Interviewer: The target is the low molecular weight antigen MTB12 from Mycobacteroides abscessus: MKHVAIFLAAALSATAVLGAGDAHADPAAMPSSDELTQQLSVIFDNTANSAQRASYLEGGNAALPVADSIGGPIAEHRSMVSLHVENPTLEGDHVTSQLVMSVMGIGSQSRPMNWLERGGMWKLSNGSLCRLFSETNRGTRCPL

The starting design is an 87-residue minibinder: NEEEIEEAIAKLVVVMKKVVKKAGMPEDERDDVVEILVRLLRFDPGMLREAIRRLRAGGSMRDLERFLRRPAMFALFLLRFFKADEQ

Here is the predicted structure of the unmutated complex.
Amino acid sequence: MKHVAIFLAAALSATAVLGAGDAHADPAAMPSSDELTQQLSVIFDNTANSAQRASYLEGGNAALPVADSIGGPIAEHRSMVSLHVENPTLEGDHVTSQLVMSVMGIGSQSRPMNWLERGGMWKLSNGSLCRLFSETNRGTRCPL
Amino acid sequence: NEEEIEEAIAKLVVVMKKVVKKAGMPEDERDDVVEILVRLLRFDPGMLREAIRRLRAGGSMRDLERFLRRPAMFALFLLRFFKADEQ
Repeated sequence: MKHVAIFLAAALSATAVLGAGDAHADPAAMPSSDELTQQLSVIFDNTANSAQRASYLEGGNAALPVADSIGGPIAEHRSMVSLHVENPTLEGDHVTSQLVMSVMGIGSQSRPMNWLERGGMWKLSNGSLCRLFSETNRGTRCPL
Repeated sequence: NEEEIEEAIAKLVVVMKKVVKKAGMPEDERDDVVEILVRLLRFDPGMLREAIRRLRAGGSMRDLERFLRRPAMFALFLLRFFKADEQ
């Protein structure tokens, strides 16, 4: 291997770009509803591995207390509550979706939720987490 | 047995109204929160049994009020989540 000249030889830029895009499902590939639903189930489960939970959050470890304040009440009523993500749509550098909460005997309702791609992983945005936090913790500023 | 449950629920509603007021919930949301809380109890037999046990224990109602506070806060969260418009 020779330093600079070999790296630039033979139209590597054009072939590498096309090959990379064509050869791999880019980590930024569109996440499925099931994948995002699974992330939420982990994010809001305070018994799940903390590093795994944090890996799904834009705010990382700093976002875990916010997720706990939302997920704690839900976890106490887990047998009656389901959360799932519908209609994920890629919009530039983020995915928009609908978080659907269904509660037995009450009904279903949705909220927009956004995900950001970071380091090959889709992460729940701080804005989305804080919007849900504000609904459950009025009068308290979201620390994210 | 159904009649006994309905009588217990009626007594629990009186306590629930006290809980939502003491929690400082807005007056225009209190009745709806109590309604959702009753639905939560009806669909969670364990929670209903524990609420009834505390209701029947006698003495101070403070144990029952403490038990109901977290479910009441969850009922408020549900009320707002179901009422709020999309962002």

Where do they meet?

Designer: Every structure and binding outcome here is computed, not measured. The binder's fourth helix lays F74, F77, L78, F81 and F82 across a largely hydrophobic patch that includes target P73, V81, M101, V103 and L132, while binder R70 forms a salt bridge with target E76. From the second helix, R39, L40 and F43 cover target M80 and the stretch from M104 to I106.

Interviewer: With F82→H, how does the binder compare with the starting design?

Designer: It is predicted to bind comparably, so the start remains the running best. Binder F82 lies against target V103 and I106 through Q109, whereas histidine keeps only Q109. A salt bridge appears between binder E29 and target R138, which may offset the lost packing.

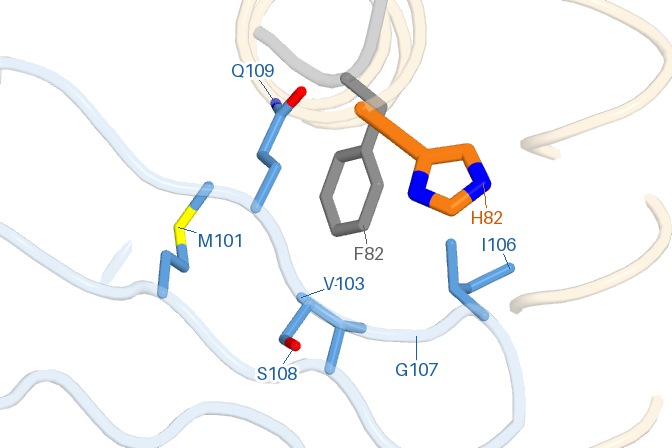
F82→H beside target V103, I106 and Q109, with the old side chain in gray, the new one in orange and target residues in blue. Each close-up shows one of several predicted models, with close polar atoms joined by dashes; the description keeps to bonds found in a majority of the models.

Interviewer: Would F81→S be worth keeping?

Designer: No, predicted binding declines. Binder F81 rests against target M101, L132 and Q109 through R111. The serine variant cannot be placed reliably on the target, but a small polar group presumably cannot fill the ring's space.

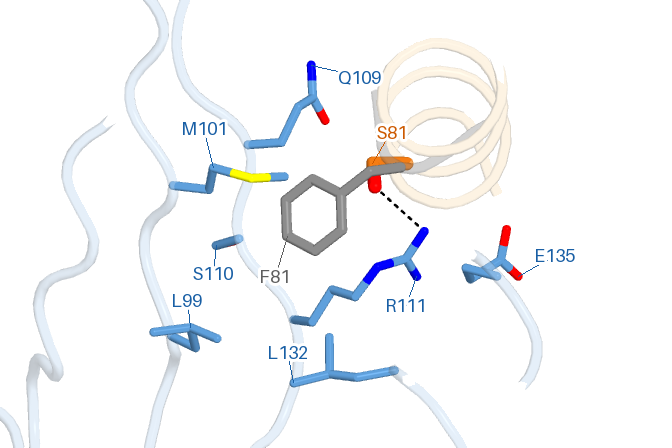
F81→S among target L99, M101, R111 and L132.

Interviewer: Should I worry that D85→G might wreck binding?

Designer: No, it is expected to enhance it, and this variant becomes the running best. At the end of the binder's fourth helix, aspartate only grazes target R111, and glycine grazes Q109 through R111. Binder E29 gains a salt bridge to target R138, while binder F82 loses its backbone hydrogen bond to target Q109. The local contacts don't explain the gain.

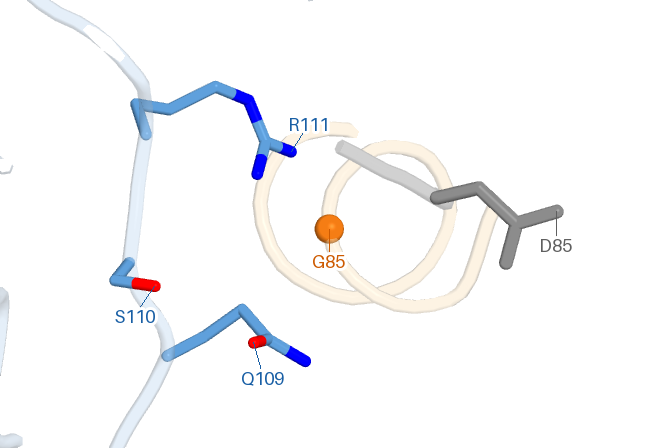
D85→G near target Q109, S110 and R111.

Interviewer: How does L78→V/A84→G compare with the running best?

Designer: Modelled binding is about the same, so neither swap is kept. Leucine contacts target M101 and V103, and valine shifts to V103 and I106. Glycine gives up alanine's contact with target E135. The binder's second helix gains contacts as its F77 and F81 lose some, so the changes may cancel.

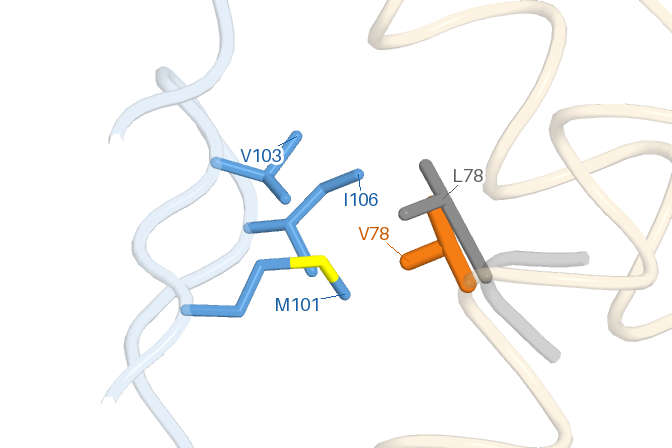
L78→V beside target M101, V103 and I106.

Interviewer: Is L78→H worth adopting?

Designer: No, predicted binding falls sharply. Leucine sits on target M101 and V103, and with histidine no dependable arrangement emerges. A rigid polar ring is probably a poor fit against those nonpolar side chains.

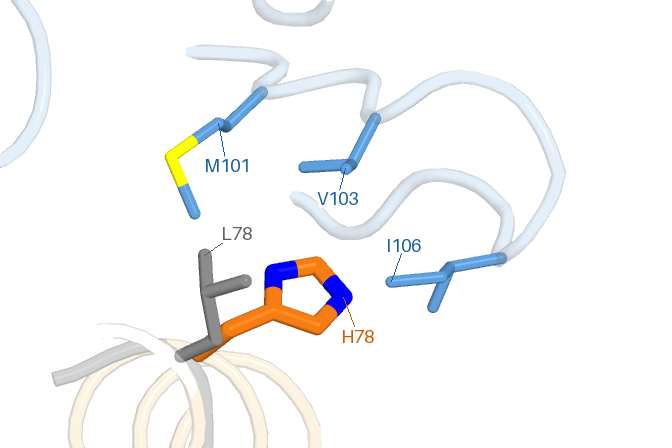
L78→H beside target M101, V103 and I106.

Interviewer: Could A84→Q/G85→Q hurt binding?

Designer: Yes, binding is predicted to worsen. Binder A84 touches target E135, but glutamine there finds no lasting partner, and binder Q85 only brushes target S110 and R111. Binder F77 also loses target I70. The end of this helix may prefer small residues, though either swap could be responsible.

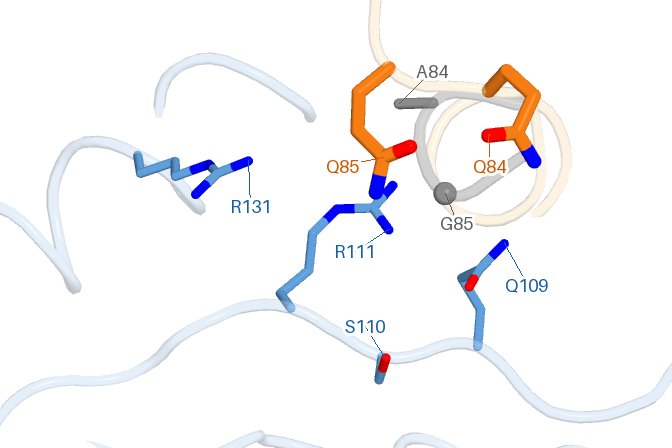
A84→Q/G85→Q near target Q109, S110, R111 and R131, with the old binder laid onto the new pose.

Interviewer: Where does R39→F stand against the running best?

Designer: It is predicted to bind far worse. Binder R39, on the second helix, leans on target I106, and the variant has no trustworthy placement. Perhaps this spot needs a flexible chain with a water-friendly tip, which phenylalanine lacks.

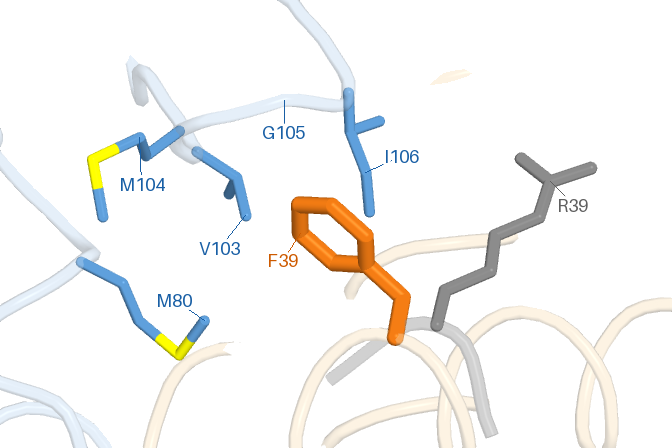
R39→F near target M104, G105 and I106.

Interviewer: Would you keep E29→R/L78→F?

Designer: No, computed binding drops steeply, and the binder's position becomes uncertain. Arginine puts a positive charge where binder E29 pairs with target R138, and phenylalanine adds bulk where leucine meets target M101 and V103. Repulsion and crowding are both plausible, but this variant cannot separate them.

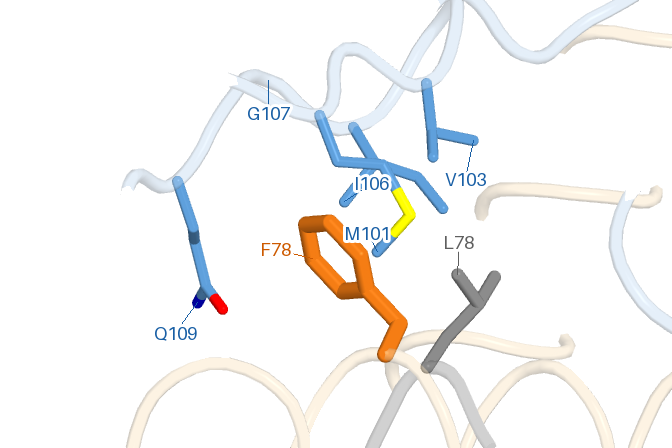
L78→F near target M101, V103, I106 and Q109.

Interviewer: Should I be concerned about L78→T/E86→Q?

Designer: No, predicted binding improves greatly, and both swaps join D85→G in the running best. Threonine keeps leucine's contact with target V103 but not M101, while binder position 86 skims target Q109 before and after. Binder D28 gains a salt bridge to target R138, binder P26 settles against that arginine, and binder I36 reaches target I106, though binder F81 loses its backbone hydrogen bond to target R111. The binder may be seating differently, but neither swap alone can take the credit.

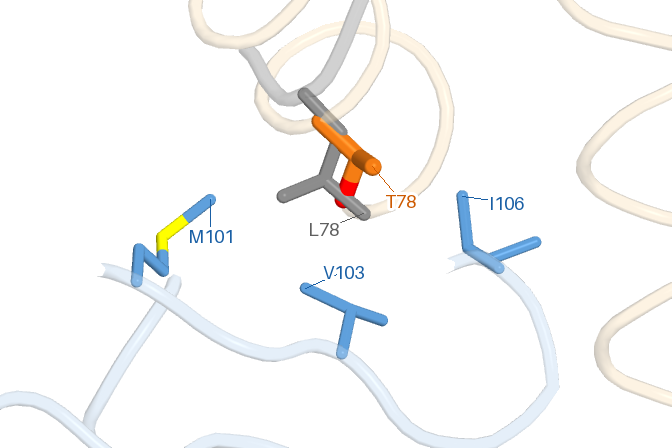
L78→T beside target M101, V103 and I106.

Interviewer: Following I36→W, how does the binder compare?

Designer: It is modelled as binding worse than the running best. Either side chain reaches from the second helix to target I106, so the larger ring finds no new partner. Binder F81 gains target S110, but binder F74 loses target V103, suggesting that the bulk disturbs packing elsewhere.

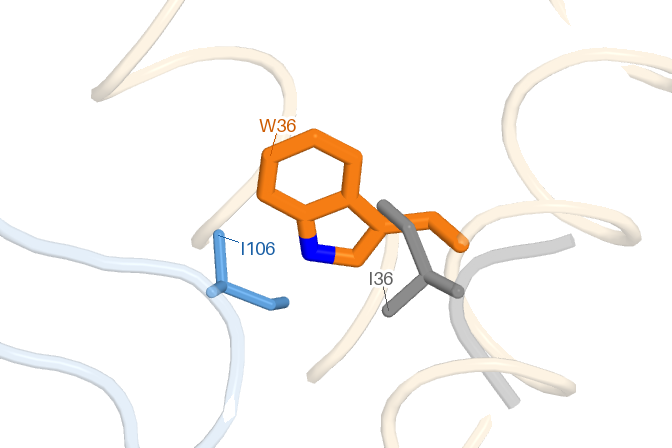
I36→W next to target I106.

Interviewer: Would L40→A be worth carrying forward?

Designer: No, predicted binding declines severely. Binder L40 spans target M80 and I106, and alanine reaches only M80. Binder R80 also loses its hydrogen bond to the backbone of target T136. Despite gains at binder T78 and F81, leucine's hydrophobic reach seems to be needed.

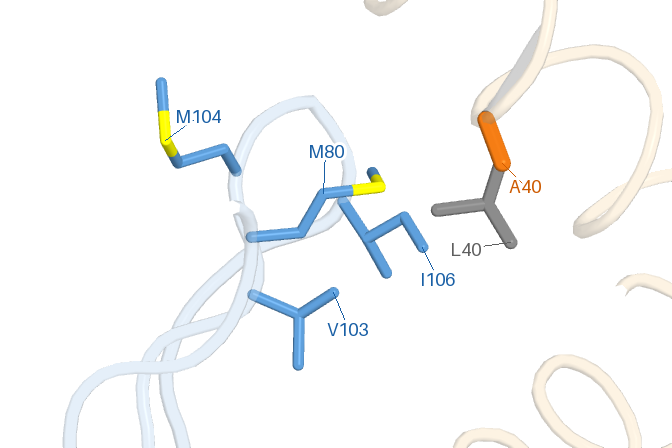
L40→A near target M80, V103, M104 and I106.

Interviewer: Is I36→W/P71→I a risk to binding?

Designer: Yes, binding is expected to weaken. Tryptophan again meets target I106, and binder F74 again loses target V103, although other packing appears. Position 71, in the binder's fourth helix, hardly reaches target H77 either way. The result resembles I36→W alone, with no sign of rescue.

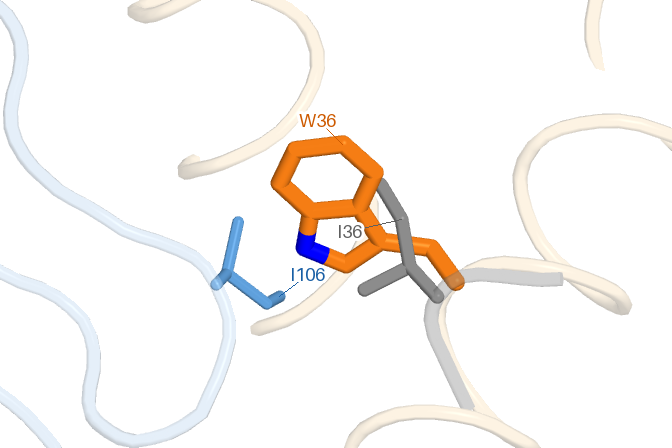
I36→W next to target I106.

Interviewer: How does R80→K/F82→Y measure up to the running best?

Designer: Its predicted binding is much worse, with no reliable pose. Binder R80 hydrogen-bonds to the backbone of target T136, and binder F82 lies against target M101, V103 and I106 through Q109. Lysine may miss that bond, or tyrosine's hydroxyl may be hard to bury.

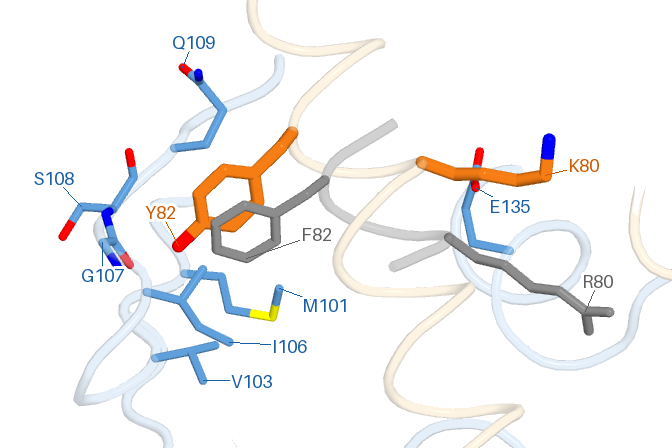
R80→K/F82→Y with target M101, V103, I106, Q109 and E135.

Interviewer: Would F74→M earn its place?

Designer: No, modelled binding falls a long way. Methionine retains the ring's contacts with target P73, H77 and V81 but misses V103, and binder R80 loses its hydrogen bond to target T136. Being hydrophobic is apparently not enough here, and the broad, rigid shape probably matters.

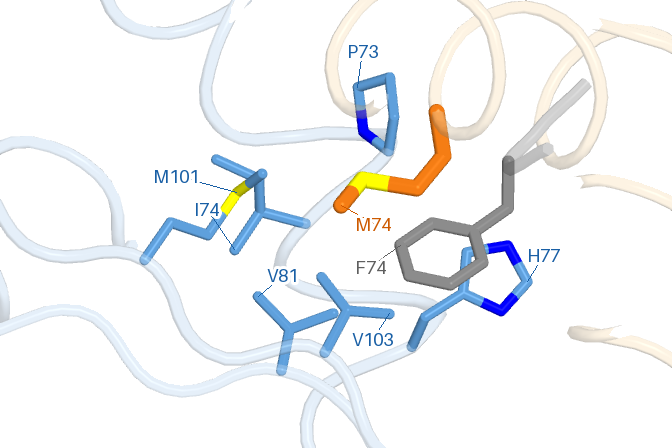
F74→M among target P73, H77, V81 and V103.

Interviewer: Should I worry about F43→A?

Designer: No, binding is predicted to improve, and the swap joins the running best. Binder F43 covers target M104 and G105, while alanine touches only M104. Target I106 now packs against binder T78 instead of binder I36. Removing the ring may let the helices settle better, though the contacts give no clear cause.

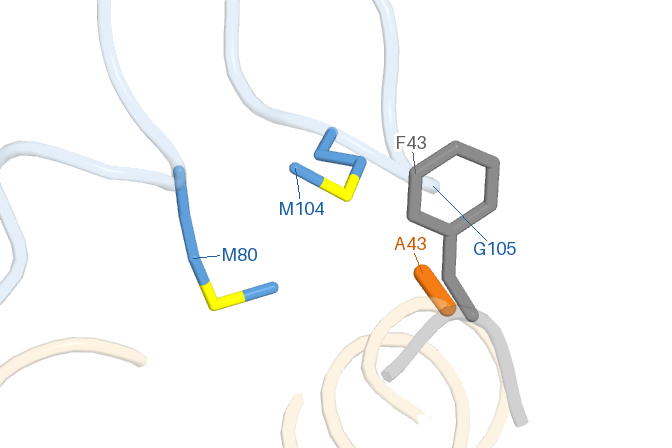
F43→A near target M80, M104 and G105.

Interviewer: How does the binder fare with R70→K/F74→Y?

Designer: It is predicted to bind far worse than the running best. Lysine keeps the salt bridge to target E76, and tyrosine keeps all of phenylalanine's partners. Binder A84 loses its packing and backbone hydrogen bond with target R111, which bonds to binder F81 instead. That hardly explains so large a drop. Burying a hydroxyl could be costly, but neither swap is isolated.

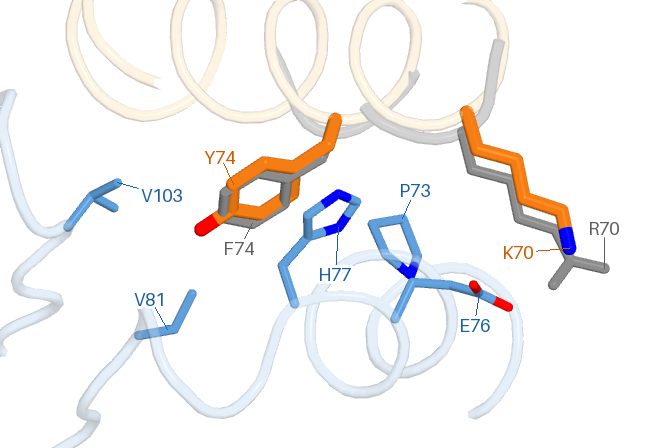
R70→K/F74→Y with target P73, E76, H77, V81 and V103.

Interviewer: Is I36→T worth keeping?

Designer: Not especially; computed binding barely changes, so isoleucine stays. In this running best, binder I36 only brushes target I106, and threonine does likewise, so there is probably little packing to lose.

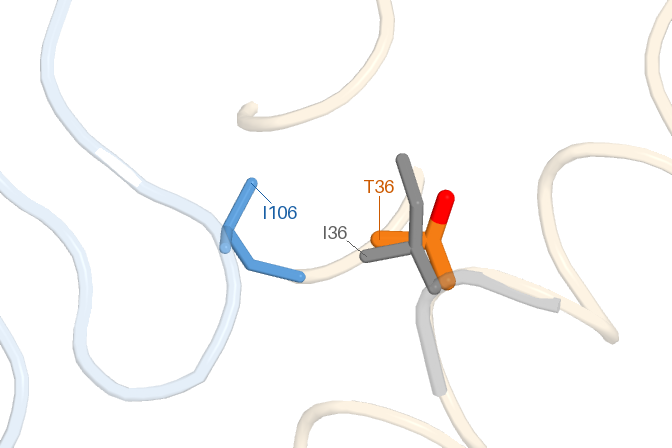
I36→T next to target I106.

Interviewer: Might D28→F/F82→Y damage binding?

Designer: Yes, the prediction is weaker binding. Replacing binder D28 removes its salt bridge to target R138, and binder P26 loses that arginine too. Tyrosine keeps only target Q109 from the broad footprint of binder F82. Either loss could account for the decline.

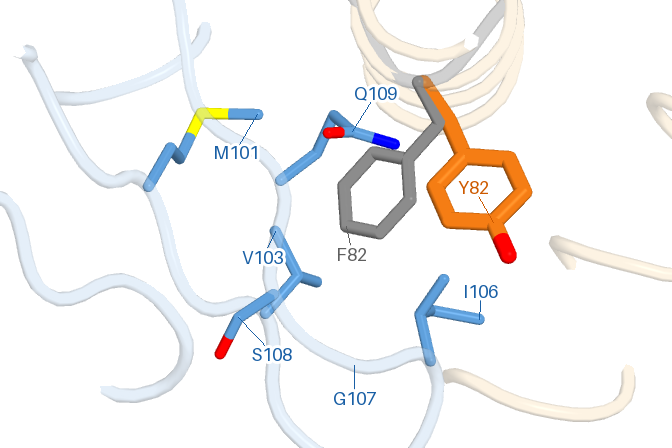
F82→Y beside target M101, V103, I106 and Q109.

Interviewer: And how does E29→D compare?

Designer: It is predicted to bind much worse. Binder E29 forms a salt bridge with target R138, whereas aspartate holds no stable contact. The bridge from binder D28 goes as well, along with the hydrogen bond from binder R80 to target T136. The charge is unchanged, so the shorter reach is the likely cause.

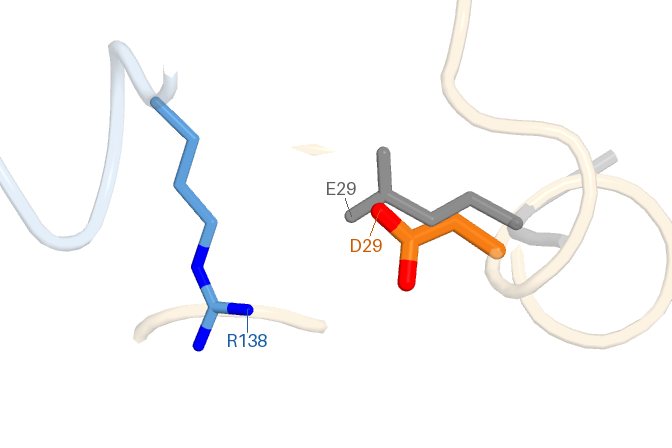
E29→D near target R138.

Interviewer: Which design comes out best overall?

Designer: The one carrying F43→A/L78→T/D85→G/E86→Q, which has a confidently modelled interface and is predicted to bind far better than the start: NEEEIEEAIAKLVVVMKKVVKKAGMPEDERDDVVEILVRLLRADPGMLREAIRRLRAGGSMRDLERFLRRPAMFALFTLRFFKAGQQ

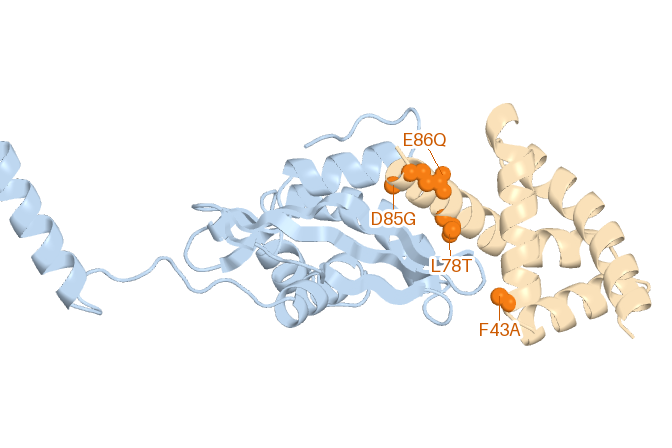
The whole final complex, with the target in pale blue, the binder in pale orange and the side chains that differ from the start as orange spheres.

Interviewer: So what does this target want from a binder?

Designer: The predictions favor an aromatic face on the binder's fourth helix, with F74, F77, F81 and F82 covering the patch around target M101 and V103, although histidine is tolerated at 82 in the starting design. Among those rings, binder position 78 suits a compact, branched residue such as threonine, and the helix end does well with A84 and G85. On the second helix, they favor R39 and L40 against target I106, with a small residue at binder position 43.

Around that core, they favor binder D28 and the longer E29 pairing with target R138, binder R70 facing target E76, and binder R80 reaching the backbone of target T136. On the binder, they argue against rings at 36, 39 and 78, against shortening E29, L40 or F81, and against methionine at 74. Tyrosine at 74 or 82 also looks unfavorable, though it appears only alongside other swaps.